# Substitutions in a minibinder against a DUF1573 domain-containing protein from Kiritimatiellota

Target sequence: MMKRMVFLLAALLLPMLGKAVQGYKLVCDAPVYNFGTVDQTAVITNVFILRNEGDLTFPFKYIHTSCGCTKGRLEKRMIGPGEEVKLTAVYKAKNRSGRQKKSLRVIPMDSAEPAIVLYLEGFVNAP

Starting binder: DIEDDLDDEALEVYREAERSPEFRAIKERFRSRGIDVFNVFEGFPNLNKKLWVIEFRKDSNGRRRYYHFYYDRDDKEIERYIEVR

Co-folded model of the target and the binder:
């Protein structure tokens, strides 16, 4: 009697231990790229590696940037669970000077909130 | 000047859209309301299809509002605009 009840309790707990993550979850080990100090002639490129650590596919909508001088391109539209993808970010320093911090917000189809925010930052010499 | 900020592909798209009298009329109406083009970028905003987004911005009292016009390069037409919160 007691041994059967213990086995039933253990069996009921096992399915709950299988739950780890709900939905999609984009992560990046290096979400901020510091390009140091550059002149206004510079075009800065960085490749961010994103991984979906969630249980559901990430449905890419677009990358919203803090200015037109900054562009992002995601390698794939649909990022499956456990999948890694490249995001190429480009910053044009033309007509900029001083401290810079430009954001790239990765927006999913199903929410207005970014799944991850990435940054390019540095300093641009005055002309 | 937004054109100085855009990369070559985005600039091509922007200039292509500007050939449309409809788009120019939208720009004129928005300009009179303090709403100007801020960015041009690509994505998959509504139709499970790659579209270009022409983003307008109104900056009023430190509050920013964005308006997105979805541009289809295959048809060379503005599909719709959406106010983004």
């Amino acid at each position: 009697m007691m041994k059967r009840m213990v086995f039933l309790l253990a069996a009921l707990l096992l399915p709950m231990l299988g739950k780890a993550v709900q939905g999609y979850k984009l992560v990046c080990d290096a979400p901020v790229y510091n390009f140091g100090t550059v002149d206004q002639t510079a075009v800065i490129t960085n490749v961010f590696i994103l991984r979906n650590e969630g249980d559901l596919t990430f449905p890419f909508k677009y990358i919203h940037t803090s200015c037109g001088c900054t562009k992002g391109r995601l390698e794939k539209r649909m990022i499956g669970p456990g999948e890694e993808v490249k995001l190429t970010a480009v910053y044009k320093a033309k007509n900029r000077s001083g401290r810079q911090k430009k954001s790239l917000r990765v927006i999913p189809m199903d929410s207005a909130e970014p799944a991850i925010v990435l940054y390019l930052e540095g300093f641009v010499n005055a002309p | 000047d937004i054109e100085d900020d855009l990369d070559d592909e985005a600039l091509e798209v922007y200039r292509e859209a500007e050939r449309s009298p409809e788009f120019r009329a939208i720009k004129e109406r928005f300009r009179s309301r303090g709403i100007d083009v801020f960015n041009v970028f690509e994505g998959f905003p509504n139709l499970n299809k790659k579209l270009w987004v022409i983003e307008f911005r109104k900056d009023s009292n430190g509050r920013r509002r964005y308006y997105h016009f979805y541009y289809d390069r295959d048809d060379k037409e503005i599909e719709r605009y959406i106010e983004v919160r």

All structures and binding changes described here were predicted by a computational model, not measured.

## I82→E

The I82→E substitution seemed to help predicted binding. On the binder's fourth strand, I82 had made no steady contact with the target, whereas glutamate formed a salt bridge with target K61. That charge pairing plausibly drove the gain, although binder F38, F44 and L47 also picked up packing against target C67, K61 and M78, respectively. This mutant became the template, the design on which further substitutions were made.

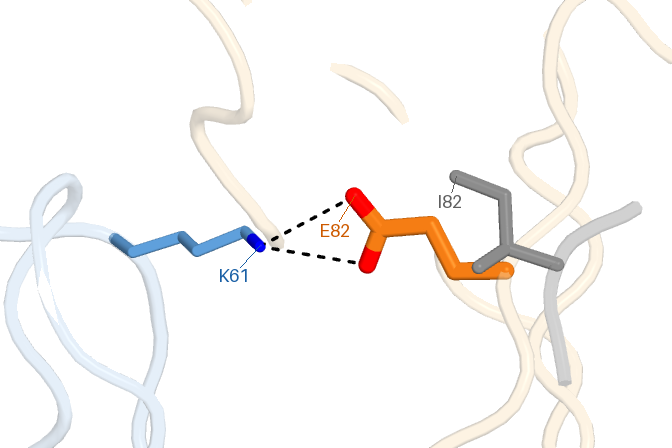
I82→E beside target K61, with the old side chain in gray, the new one in orange and the target in blue. Each close-up shows one of several predicted models, with close polar atoms joined by dashes; some don't hold up in repeat predictions, and the text doesn't count them.

## F38→E

Swapping in F38→E left a far weaker predicted binder. The ring of F38, on the first strand, had rested against target S66 and C67; with glutamate, the binder could not be placed confidently. A charged group is costly to remove from water and probably made a poor replacement for that packing surface.

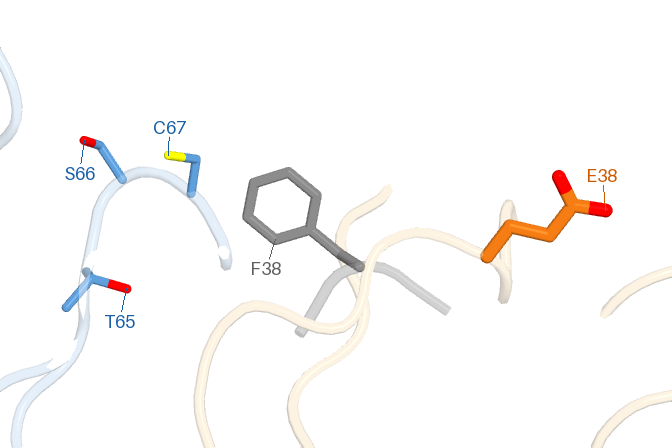
F38→E laid onto the template's pose, near target T65, S66 and C67.

## D5→F/Y66→T

Against the template, D5→F/Y66→T ranked lower for predicted binding. Phenylalanine at binder loop position 5 still lay against target G68 and C69 and added K94, but lost aspartate's salt bridge to target R96. On the third strand, threonine gave up Y66's packing against target H64. New links from binder D4 to target K94 and binder R57 to target H64 apparently did not compensate. Either substitution could have been responsible.

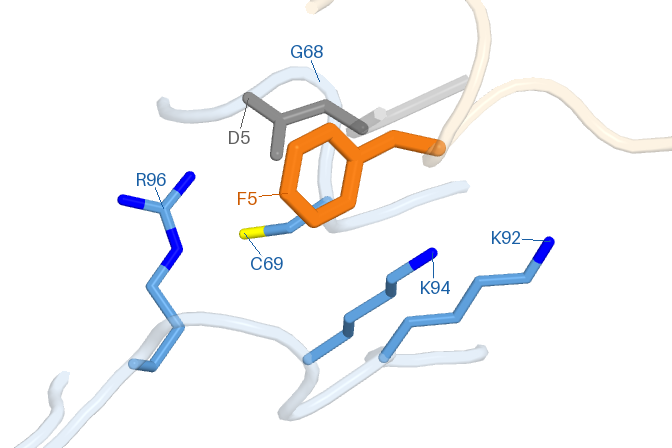
D5→F among target G68, C69, K94 and R96.

## Y70→H

Y70→H produced weaker modelled binding. This third-strand tyrosine had only grazed target K61 and Y62, and histidine held no steady contact. Elsewhere, binder L47 lost its packing against target M78, so the effect may have been indirect.

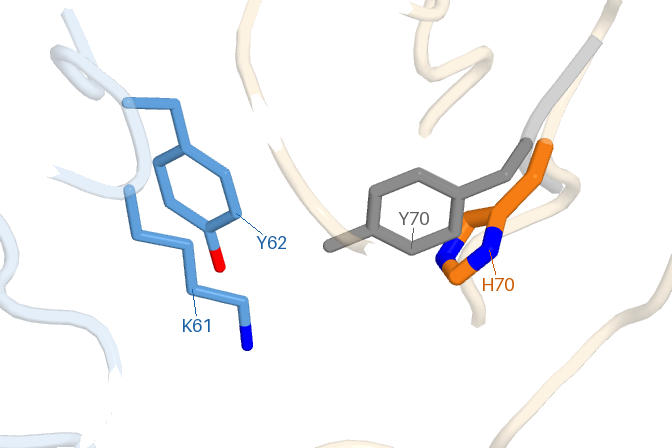
Y70→H near target K61 and Y62.

## K50→L/E55→S

There was reason to expect stronger binding from K50→L/E55→S. Neither residue at binder loop position 50 steadily touched the target, and serine on the second strand dropped E55's hydrogen bond to target H64. Meanwhile, binder H68 gained a hydrogen bond to target Y62, and binder F44 stopped packing against target K61. These contacts did not clearly explain the gain, and neither substitution was tested alone. Both joined I82→E in the template.

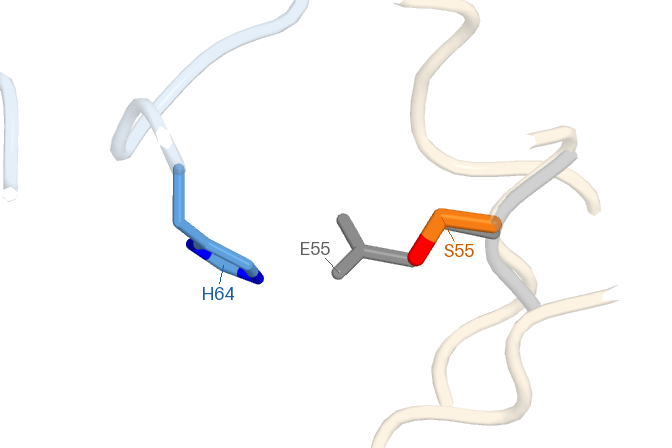
E55→S beside target H64.

## F44→L

With F44→L, the binder was predicted to rank far below the template. In a binder loop, F44 had nestled against target F60 and R77 while its backbone hydrogen-bonded to that of target K61. The mutant had no reliable bound arrangement. Leucine is hydrophobic too, so the size or flat face of the ring probably mattered.

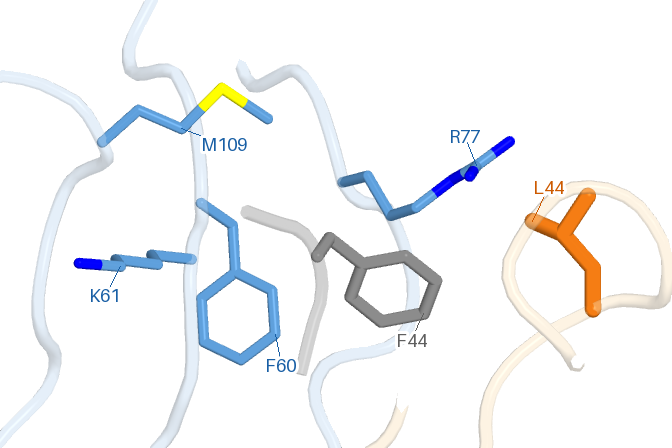
F44→L laid onto the template's pose, near target F60, K61 and R77.

## E9→Q

E9→Q appeared to hurt computed binding badly. On the binder's first helix, E9 had formed a salt bridge with target R73, and the mutant could not be positioned with confidence. Glutamine keeps nearly the same shape but is neutral, which pointed to the negative charge as the important feature.

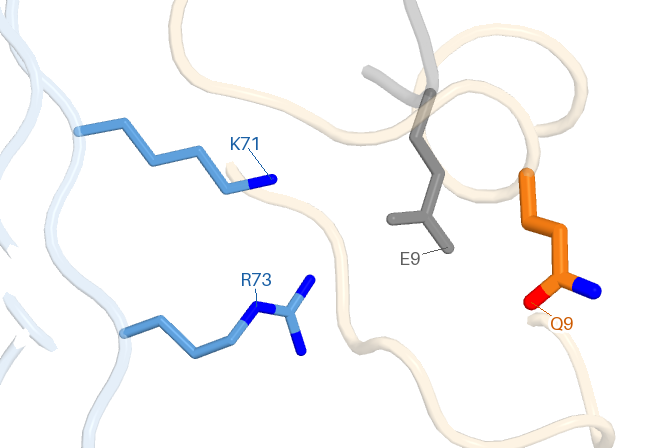
E9→Q laid onto the template's pose, beside target K71 and R73.

## D4→E

Introducing D4→E left the binder about equally good in the prediction. Binder loop residue D4 had only brushed target K92 and N95, while the longer glutamate hydrogen-bonded to N95. Such a bond may gain little when it merely replaces bonds to water. The substitution was not kept.

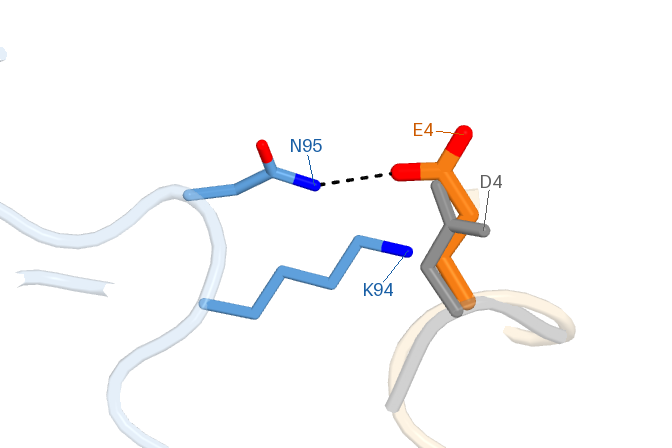
D4→E near target K94 and N95.

## F44→S/L47→K

Compared with the template, F44→S/L47→K ranked far lower for predicted binding. These binder loop residues had covered neighboring target patches, F44 at F60 and R77, and L47 at M78 and M109. Making both polar probably removed too much hydrophobic packing, but no trustworthy complex emerged to show it, and this mutant alone could not apportion the loss.

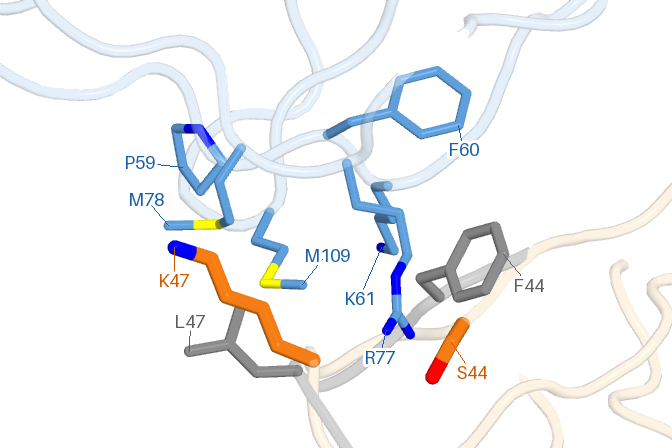
F44→S/L47→K laid onto the template's pose, near target F60, R77, M78 and M109.

## Y70→L

Y70→L gave much weaker modelled binding, with no convincing placement on the target. The faint contacts of binder Y70 with target K61 and Y62 did not explain so large a loss. Since histidine had also fared poorly, tyrosine may have supported the binder's sheet or positioned neighboring side chains.

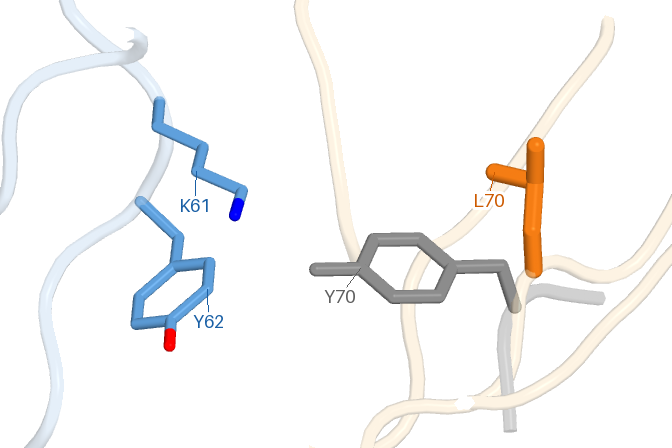
Y70→L laid onto the template's pose, beside target K61 and Y62.

## D5→N/F41→H

D5→N/F41→H was expected to make binding far weaker. Asparagine in the binder loop still touched target G68 but lost C69 and the R96 salt bridge. On the first strand, histidine lay against target Y62 as F41 had. Hydrogen bonds from binder L6 to target K92 and binder H68 to target Y62 also disappeared. Both mutants lacking D5's charge had now fared worse, suggesting that it mattered, though each carried a second substitution.

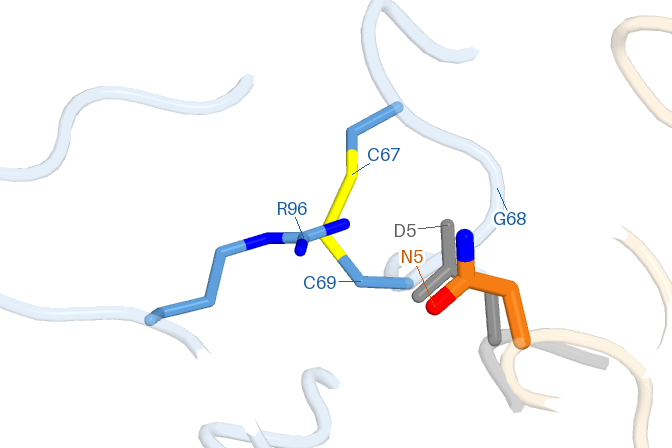
D5→N near target G68, C69 and R96.

## H68→F

With H68→F, predicted binding fell far below the template's. On the third strand, H68 had both packed against target Y62 and hydrogen-bonded to it. Phenylalanine is aromatic but lacks the ring nitrogens needed for that bond, and it is bulkier. Either difference might explain why the mutant's position on the target became uncertain.

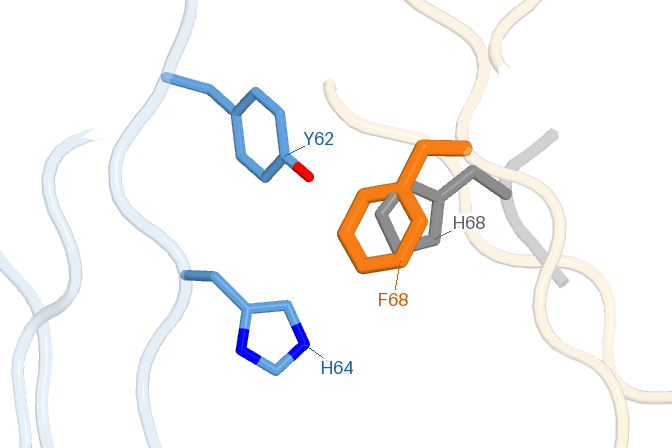
H68→F laid onto the template's pose, beside target Y62 and H64.

## L47→K/S60→E

L47→K/S60→E seemed neutral for predicted binding. Lysine in the binder loop lost leucine's contact with target M109, but still packed against M78, presumably through its hydrocarbon stem, and gained a backbone hydrogen bond to target R77. Position 60, on the binder's second strand, had no steady contact before or after. The pair was not kept, but its tolerance suggested that F44→S had contributed heavily to the loss with F44→S/L47→K.

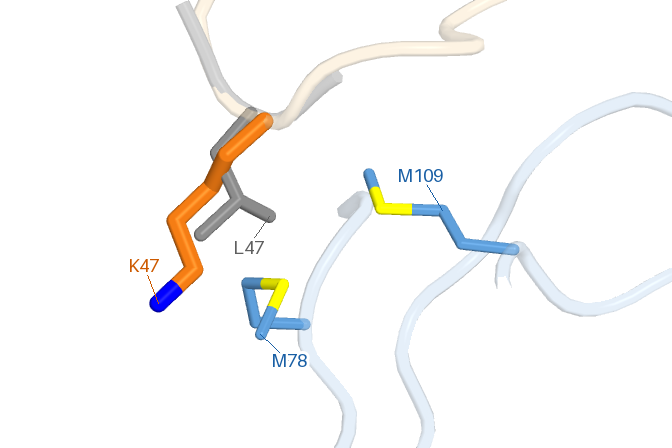
L47→K beside target M78 and M109.

## F44→S/R64→S

Swapping in F44→S/R64→S made a weaker predicted binder. S44 retained the backbone bond to target K61 and hydrogen-bonded to target R77, but the ring's packing was gone, the likeliest cause. Position 64, on the third strand, had no steady contact either way. Binder V40 and K49 gained backbone hydrogen bonds to target K71 and R77, respectively, while binder D7 lost its packing and salt bridge with K71, and binder H68 its hydrogen bond to target Y62.

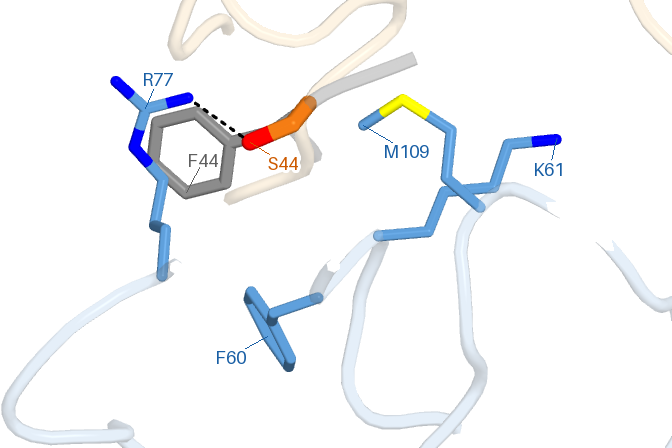
F44→S among target F60, K61 and R77.

## F38→G

Set against the template, F38→G ranked far lower for computed binding and yielded no dependable complex. Glycine removed the side chain that had met target S66 and C67, and may also have loosened the first strand. Together with F38→E, this suggested that losing the ring was costly whether or not a charge replaced it.

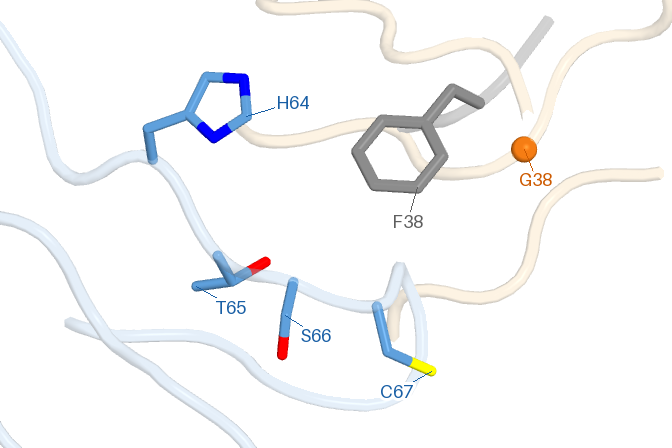
F38→G laid onto the template's pose, near target S66 and C67.

## F44→M

F44→M produced weaker predicted binding. Methionine preserved the loop's backbone bond to target K61 and its packing against R77, but touched target M109 instead of F60. Binder L50 also came to rest against R77. The flexible chain seemed to adapt better than leucine had, without matching the aromatic ring.

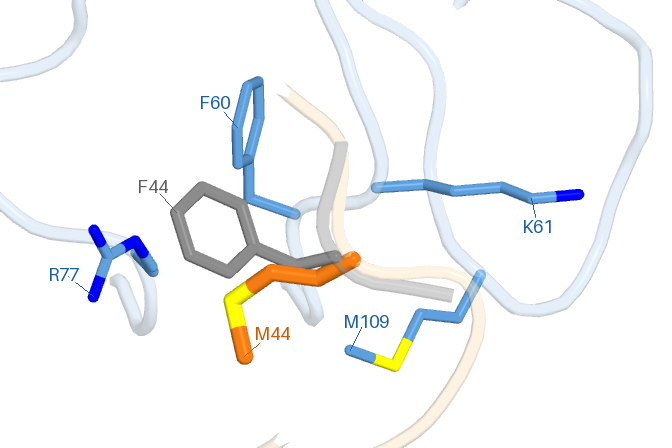
F44→M among target F60, K61, R77 and M109.

## The final design: K50→L/E55→S/I82→E

The best design carried K50→L/E55→S/I82→E. It was predicted to bind far better than the starting binder, with a confidently modelled interface.

Final binder: DIEDDLDDEALEVYREAERSPEFRAIKERFRSRGIDVFNVFEGFPNLNKLLWVISFRKDSNGRRRYYHFYYDRDDKEIERYEEVR

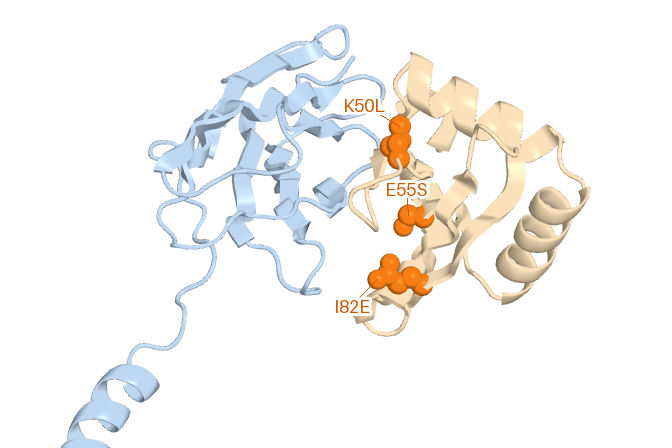
The final complex, with the target in pale blue, the binder in pale orange and the side chains changed by K50→L/E55→S/I82→E as orange spheres.

The predictions favored acidic binder residues facing the target's basic ones: E82 with K61, E9 with R73 and, less certainly, D5 with R96. Binder D7 and E42 also formed salt bridges, with target K71 and R73, but were never substituted. L50 and S55 were favored as a pair, for unclear reasons.

They also favored particular rings on the binder: F38 against target S66 and C67, F44 against target F60 and R77, a hydrogen-bonding H68 beside target Y62, and Y70 despite its slight contact. Binder F41 and Y66 packed against target Y62 and H64, though neither was tested alone. Positions 4, 47 and 60 appeared more tolerant. The changes to avoid, by these predictions, were neutralizing the salt-bridging acids and replacing those rings, even with side chains of similar size or hydrophobicity.